# Fitting a minibinder to arsenate reductase YffB

The surface of arsenate reductase YffB covered by this binder was a largely polar patch of loops and adjoining helices, studded with arginines, lysines and threonines. Against it lay a helical minibinder of 93 residues.

Target sequence: MKKVMTTIYGIKNCDTIKKCKKWLEANNLTFTYHDYRTDGIDKEMVTTFVKQLGWENVLNKRGTTYRQLTDEQKASLNEETAIELLLEMPAMIKRPVLIHNNEYHLGFKPAQYETLFDI

Starting binder sequence: MSEAARELLARLEEFEGESREFIAEWLEDWVGDIGDDLSEAEFDAFYNEIMDVVEEVNPKIMPSLFLRSMSREEADRQIAAWRRRRRERRRRQ

Here is the predicted structure of the unmutated complex.
Amino acid sequence: MKKVMTTIYGIKNCDTIKKCKKWLEANNLTFTYHDYRTDGIDKEMVTTFVKQLGWENVLNKRGTTYRQLTDEQKASLNEETAIELLLEMPAMIKRPVLIHNNEYHLGFKPAQYETLFDI
Amino acid sequence: MSEAARELLARLEEFEGESREFIAEWLEDWVGDIGDDLSEAEFDAFYNEIMDVVEEVNPKIMPSLFLRSMSREEADRQIAAWRRRRRERRRRQ
Repeated sequence: MKKVMTTIYGIKNCDTIKKCKKWLEANNLTFTYHDYRTDGIDKEMVTTFVKQLGWENVLNKRGTTYRQLTDEQKASLNEETAIELLLEMPAMIKRPVLIHNNEYHLGFKPAQYETLFDI
Repeated sequence: MSEAARELLARLEEFEGESREFIAEWLEDWVGDIGDDLSEAEFDAFYNEIMDVVEEVNPKIMPSLFLRSMSREEADRQIAAWRRRRRERRRRQ
């Protein structure tokens, strides 16, 4: 039987990632942090996120980068083009991506995590 | 000034000495997190206010926001276009 594993993915200079790590540590929960810049990112990883969560959810449409895309760039977005865009610009991946008990989640809110971790 | 704009000013002061790229990346996360809970109209107003603060207080960050997704030539065009829209917004008040 495989152990239950918890992994969060992101970029270290984000307030949301720092808050998430601190919450997990304060609750004595074991986790792995995967930093896209130092630990890497590849097409298989991004494809999996998109398949599990939906490309429209994974792509941070409320971030500054999305807002600055041209109308043509936005109109061209679909599952395939979103995967390529997120690979090129990992900061556009909504943070954190949580894998817990083989389930994928986006964002950090203490109330949500309390439910996911039975606290 | 909104509560979010005050927070941004405080954080820009805290980040004195950090690279423009660091600040742009932080801003991506911060704007997105706040914006998730906003209606489209509320987000438009929020985004414009935040970008106005960046332009007024630390405009050197502006290229770092655009260069994340485009060439320098395209970034220059997009920044110029945004600055034109900002001037028109301020005229209408």

None of these binders was made or assayed, so every structure and binding effect is a prediction. Each design applied one or more swaps to the incumbent, the best design so far, and was compared with it. Only improvements were carried forward.

## Helices 2 and 3 and their surroundings

Val31Asn and Asp36Gln in helix 2, together with Phe43Asp in helix 3, gave a poorer predicted binder. Val31 had rested against the target's Thr64, which the asparagine only grazed, and Gln36 gave up a salt bridge to target Lys94. Asp43 paired with target Arg67, but that apparently did not cover the losses, which included the hydrogen bonds from binder Asp29 to target Thr16.

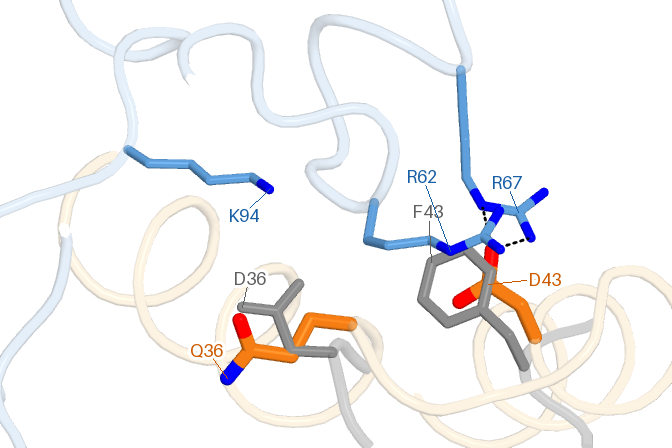
Phe43Asp and Asp36Gln, with old side chains in gray, new ones in orange, and target Arg62, Arg67 and Lys94 in blue. Each close-up shows one of several predicted models, with close polar atoms joined by dashes; only those that persist from model to model count as bonds in the text.

Glu25Leu, alone in helix 2, made for a poorer predicted binder. The glutamate had touched target Ile11 and formed a salt bridge with Arg37, whereas the leucine offered a backbone hydrogen bond to target Arg95. Binder Glu21 took over the salt bridge, but Phe22 and Trp26 lost their hydrogen bonds to target Asn13 and Asp15. Leucine may have gained too little packing in this setting to pay for the rearrangement.

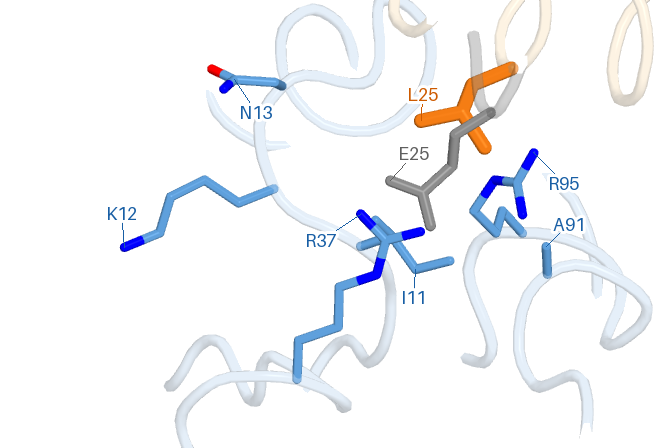
Glu25Leu among target residues including Ile11, Arg37 and Arg95.

With Trp82Tyr in helix 5, predicted binding stayed about the same. The tyrosine leaned on target Gln68, where the tryptophan had made no lasting contact, but the extra touch brought no clear benefit.

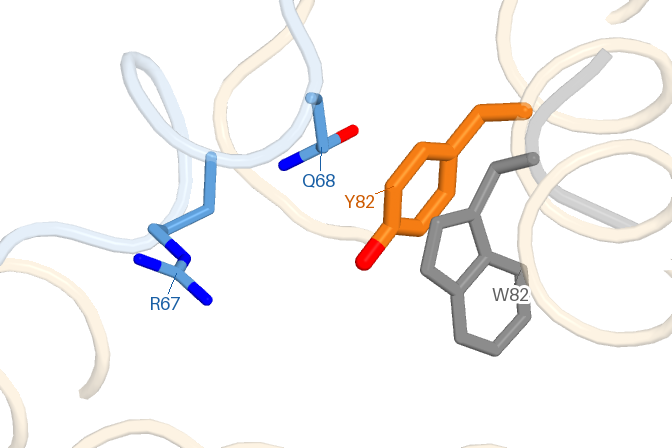
Trp82Tyr near target Arg67 and Gln68, with the old binder overlaid on the new pose.

A design combining Phe22Ala in helix 2 with Phe43Asp and Tyr47Val in helix 3 was a poorer predicted binder. Ala22 lost the packing and backbone hydrogen bond to target Asn13. Val47 still met target Arg67, but no longer reached Thr64 or hydrogen-bonded to Gln68. Asp43 formed salt bridges with target Arg62 and Arg67, suggesting that added charge pairing could not replace the three aromatic rings together.

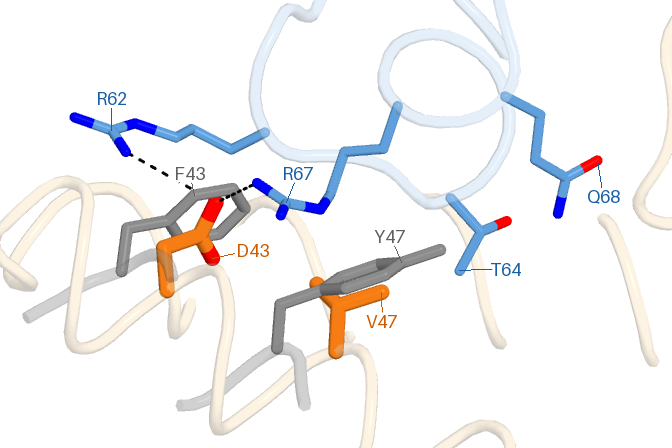
Phe43Asp and Tyr47Val beside target Arg62, Thr64, Arg67 and Gln68.

Glu28Asp and Val31Gly in helix 2, plus Phe66Leu in helix 4, produced a far poorer predicted binder. The shorter Asp28 kept hydrogen bonds to target Thr64 and Thr65, but Gly31 lost the packing on Thr64, and Leu66 let go of target Gln68. The binder shifted, pulling its Phe22 off target Asn13 and bringing its Asp29 near the like-charged target Asp15. Any of the three swaps could have driven that move.

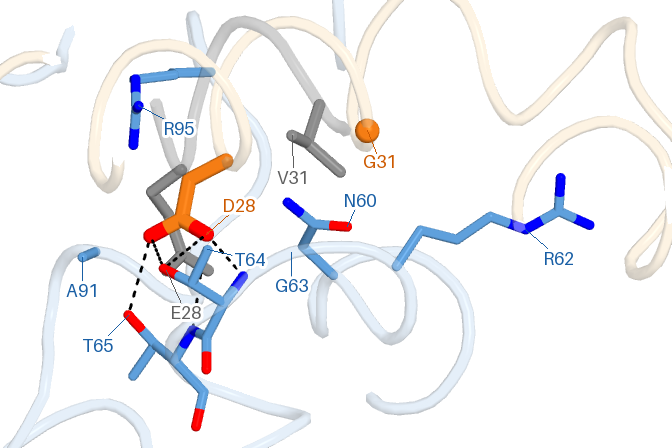
Glu28Asp and Val31Gly with target residues including Asn60, Gly63, Thr64 and Thr65.

Asp36Tyr in helix 2, Arg68Lys in the loop after helix 4 and Gln78Asn in helix 5 added up to a poorer predicted binder. The neutral Tyr36 could not keep the salt bridge to target Lys94, and Lys68 only brushed target Thr65, to which the arginine had hydrogen-bonded. Binder position 78 had no lasting contact in either form.

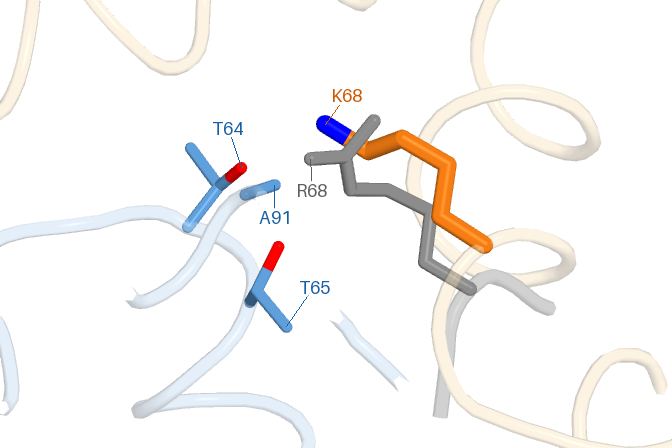
Arg68Lys near target Thr64, Thr65 and Ala91.

Ala45Arg in helix 3 yielded neither a better nor a poorer predicted binder. In keeping with that, neither side chain engaged the target steadily.

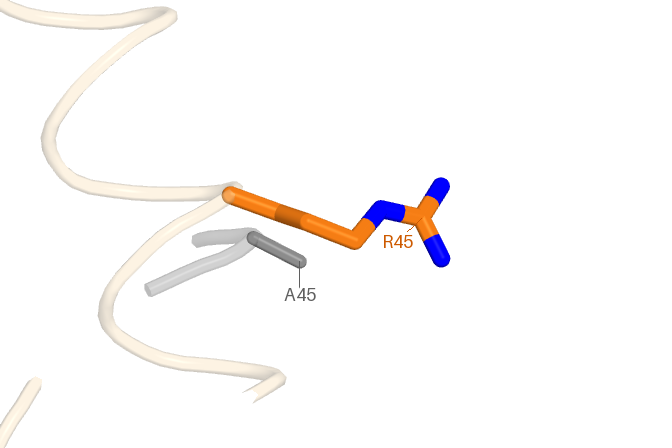
Ala45Arg, with no target residue near enough to draw.

## Along helix 2, from target Cys14 to Lys94

Glu25Leu and Trp26Phe in helix 2, joined by Leu65Phe in helix 4, made a better predicted binder. This time Leu25 nestled against target Ile11 and Cys14, suitable partners for a nonpolar side chain, while its backbone bonded to target Arg95. Phe26 largely withdrew from target Asp15, which the tryptophan had touched and hydrogen-bonded, and Phe65 made no steady contact where leucine had made only faint ones.

The smaller ring at position 26 may have let Leu25 settle, although neither companion swap was tried alone. All three passed into the new incumbent.

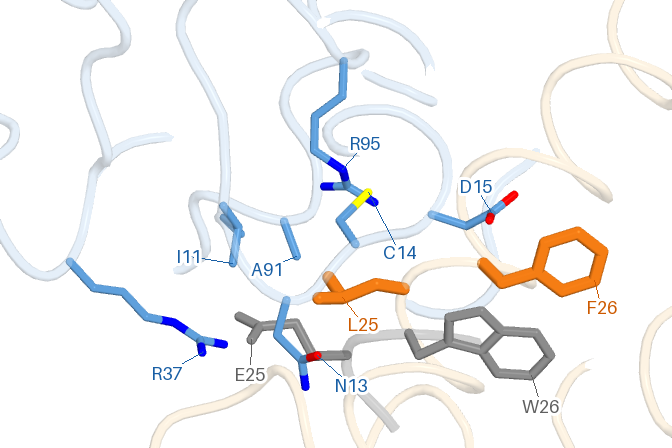
Glu25Leu and Trp26Phe with target residues including Ile11, Cys14, Asp15 and Arg95.

Gly35Tyr, near the end of helix 2, left a far poorer predicted binder. The backbone hydrogen bond to target Arg62 survived, but binder Asp36 and Glu40 lost their salt bridges to target Lys94 and Arg62. A bulky ring in place of glycine probably disturbed the local geometry that positioned those acids.

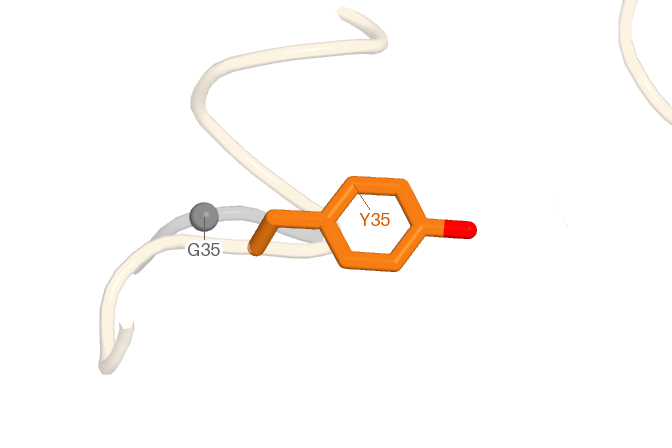
Gly35Tyr, with the old binder overlaid on the new pose and no target residue in drawing range.

Combining Phe22Glu in helix 2, Met51Ser in helix 3 and Ser64His in helix 4 resulted in a far poorer predicted binder. It could not be placed reliably on the target, so its new contacts were unknown. Phe22 had covered target Asn13, Cys14 and Asp15, and a glutamate there might have been repelled by the aspartate. The other two positions had lacked steady target contacts, but could have affected the binder's fold.

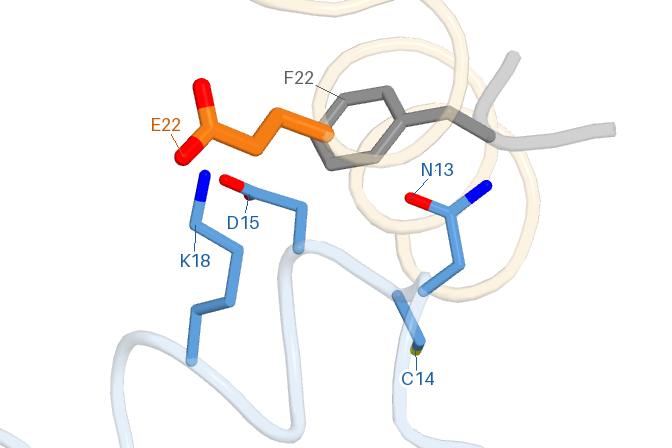
Phe22Glu overlaid on the earlier design's pose, beside target Asn13, Cys14, Asp15 and Lys18.

The helix 2 swap Gly32Glu gave a much poorer predicted binder. Glycine had skimmed target Asn60, Arg62 and Gly63. The glutamate pressed against Asn60, Arg62 and Lys94 and formed a salt bridge with that lysine, while binder Asp36 lost its own. It seemed to trade one charge pair for another while crowding a tight spot.

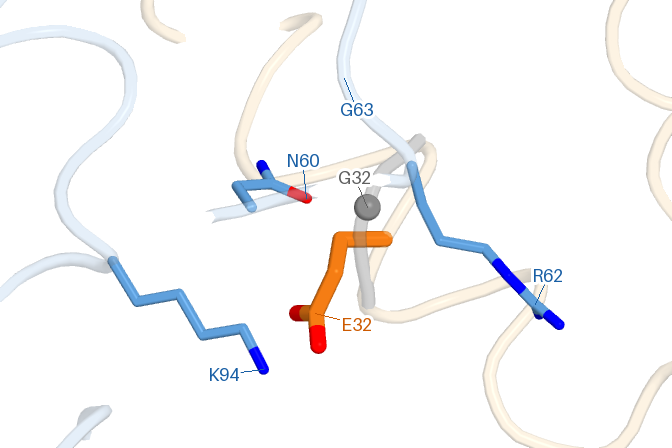
Gly32Glu among target Asn60, Arg62, Gly63 and Lys94.

## The flanks near target Gln68 and Asp15

Two loop swaps, Glu18Leu and Arg68His, came with Asp44Met in helix 3, and the design was a far poorer predicted binder. Met44 still touched target Arg67 but could not replace the aspartate's salt bridge. His68 lost the arginine's packing on target Met89 and its hydrogen bond to the backbone of target Gln68. Leu18 gave up only a glancing contact with target Lys18.

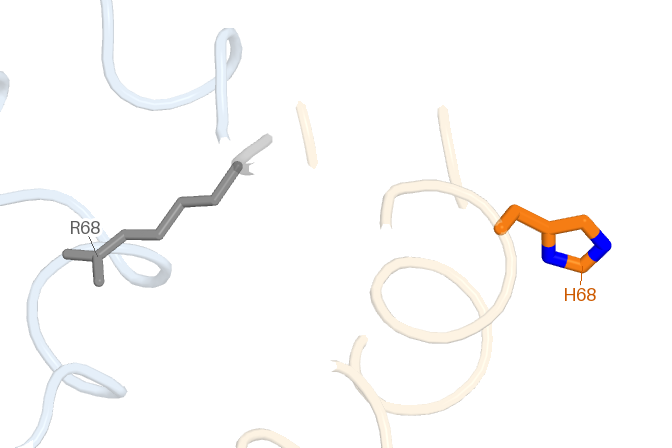
Arg68His, with the old binder superimposed on the new pose and no target residue close enough to show.

Pro63Ala in helix 4 led to a better predicted binder, which became the incumbent. Neither residue touched the target steadily, and binder Ser19 and Phe43 actually lost contacts with target Asn13 and Arg67, so the contacts did not explain the gain. Alanine, which has the backbone NH that proline lacks, may have suited the helix better.

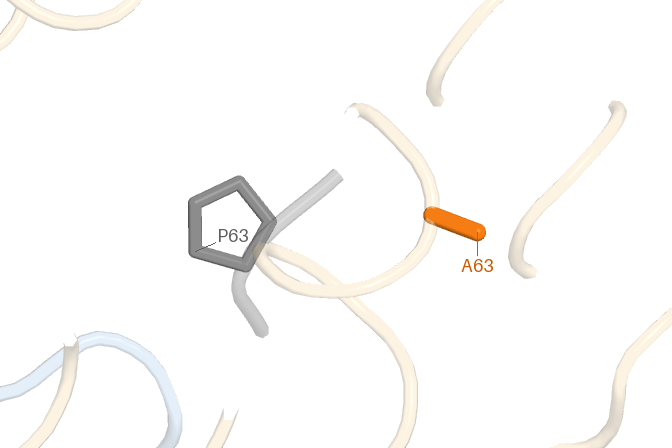
Pro63Ala, with the old binder laid over the new pose and no target residue near enough to draw.

Phe22Tyr in helix 2, Asn48Asp in helix 3 and the loop swap Leu67Pro gave a comparable predicted binder. Tyr22 preserved the ring's packing on target Asn13, Cys14 and Asp15 and added a hydrogen bond to Asp15. Pro67 rested on target Thr65 and Gln68, where leucine had only grazed Gln68, and binder position 48 remained without a steady contact. The incumbent stayed.

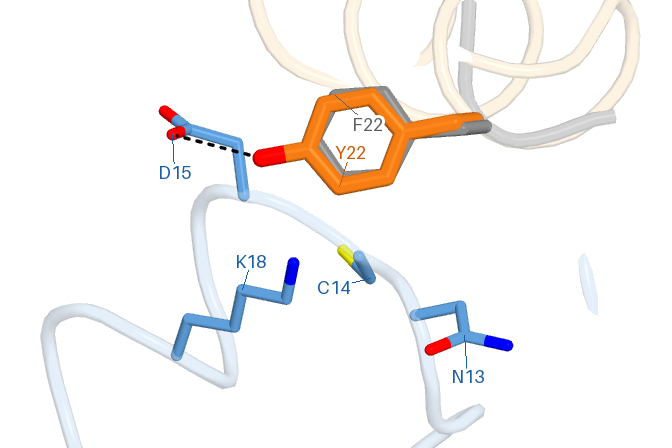
Phe22Tyr beside target Asn13, Cys14, Asp15 and Lys18.

Phe15Lys in helix 1 turned out a poorer predicted binder. Both side chains lay against target Asp15, yet the lysine formed no salt bridge despite its opposite charge. The ring may have provided a better packing surface.

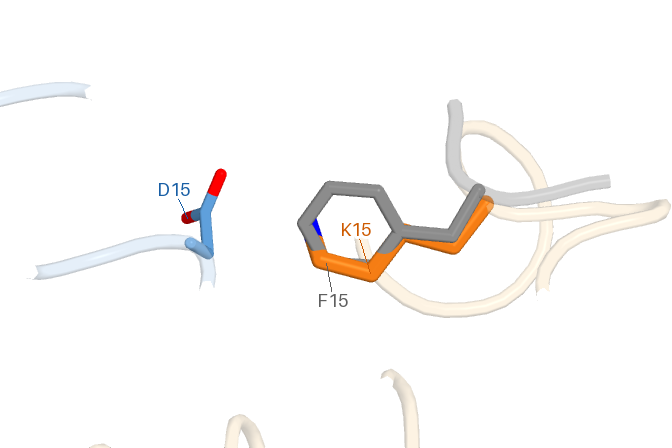
Phe15Lys next to target Asp15.

Together, Phe15Lys, Phe22Tyr and Leu67Pro made a poorer predicted binder. The pose moved: Lys15 left target Asp15, Tyr22 held only target Asn13, and Pro67 landed on target Glu88 and Met89. Binder Leu25 also lost its contacts with target Cys14 and Arg95. The lysine was the likeliest cause, since it had hurt alone and the other two swaps had appeared in a neutral design.

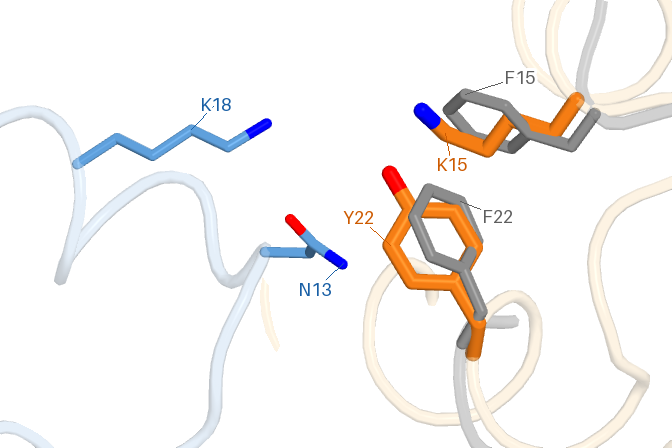
Phe22Tyr and Phe15Lys near target Asn13 and Lys18, with the old binder overlaid on the new pose.

## The whole interface

The best design carried Glu25Leu, Trp26Phe, Pro63Ala and Leu65Phe. It was a better predicted binder than the start, with a confidently modelled interface.

Final binder sequence: MSEAARELLARLEEFEGESREFIALFLEDWVGDIGDDLSEAEFDAFYNEIMDVVEEVNPKIMASFFLRSMSREEADRQIAAWRRRRRERRRRQ

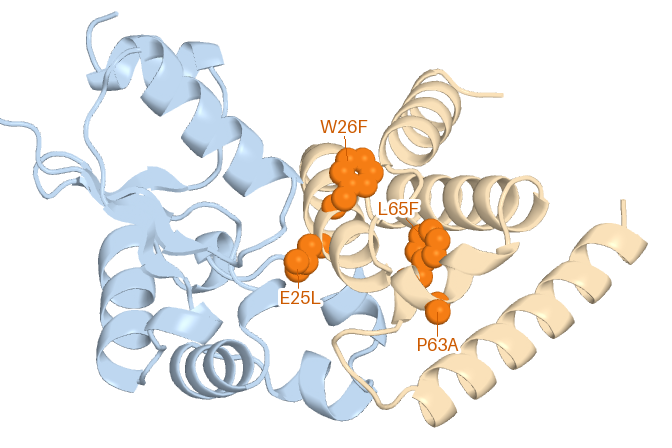
The final complex, with the target in pale blue, the binder in pale orange and the side chains changed from the start as orange spheres.

The predictions favored a binder that met this target's basic residues with acids: Glu21 for target Arg37, Asp29 for Arg95, Asp36 for Lys94, Glu40 for Arg62 and Asp44 for Arg67. Binder Glu28 added hydrogen bonds to target Thr64 and Thr65. None of these acids was swapped alone, so their individual worth remained uncertain.

Around them, the favored design placed aromatic rings at binder positions 15 and 22 against target Asp15, at 43 and 47 against target Arg62 and Arg67, and at 66 against target Gln68. Leucine at binder position 25 was favored only in the company of Phe26 and Phe65, and alanine was preferred to proline at 63.

The predictions argued against large side chains in place of binder Gly32 and Gly35, against lysine at 15, and against combinations that stripped away interface rings or existing salt bridges, even when a new charge pair formed in return.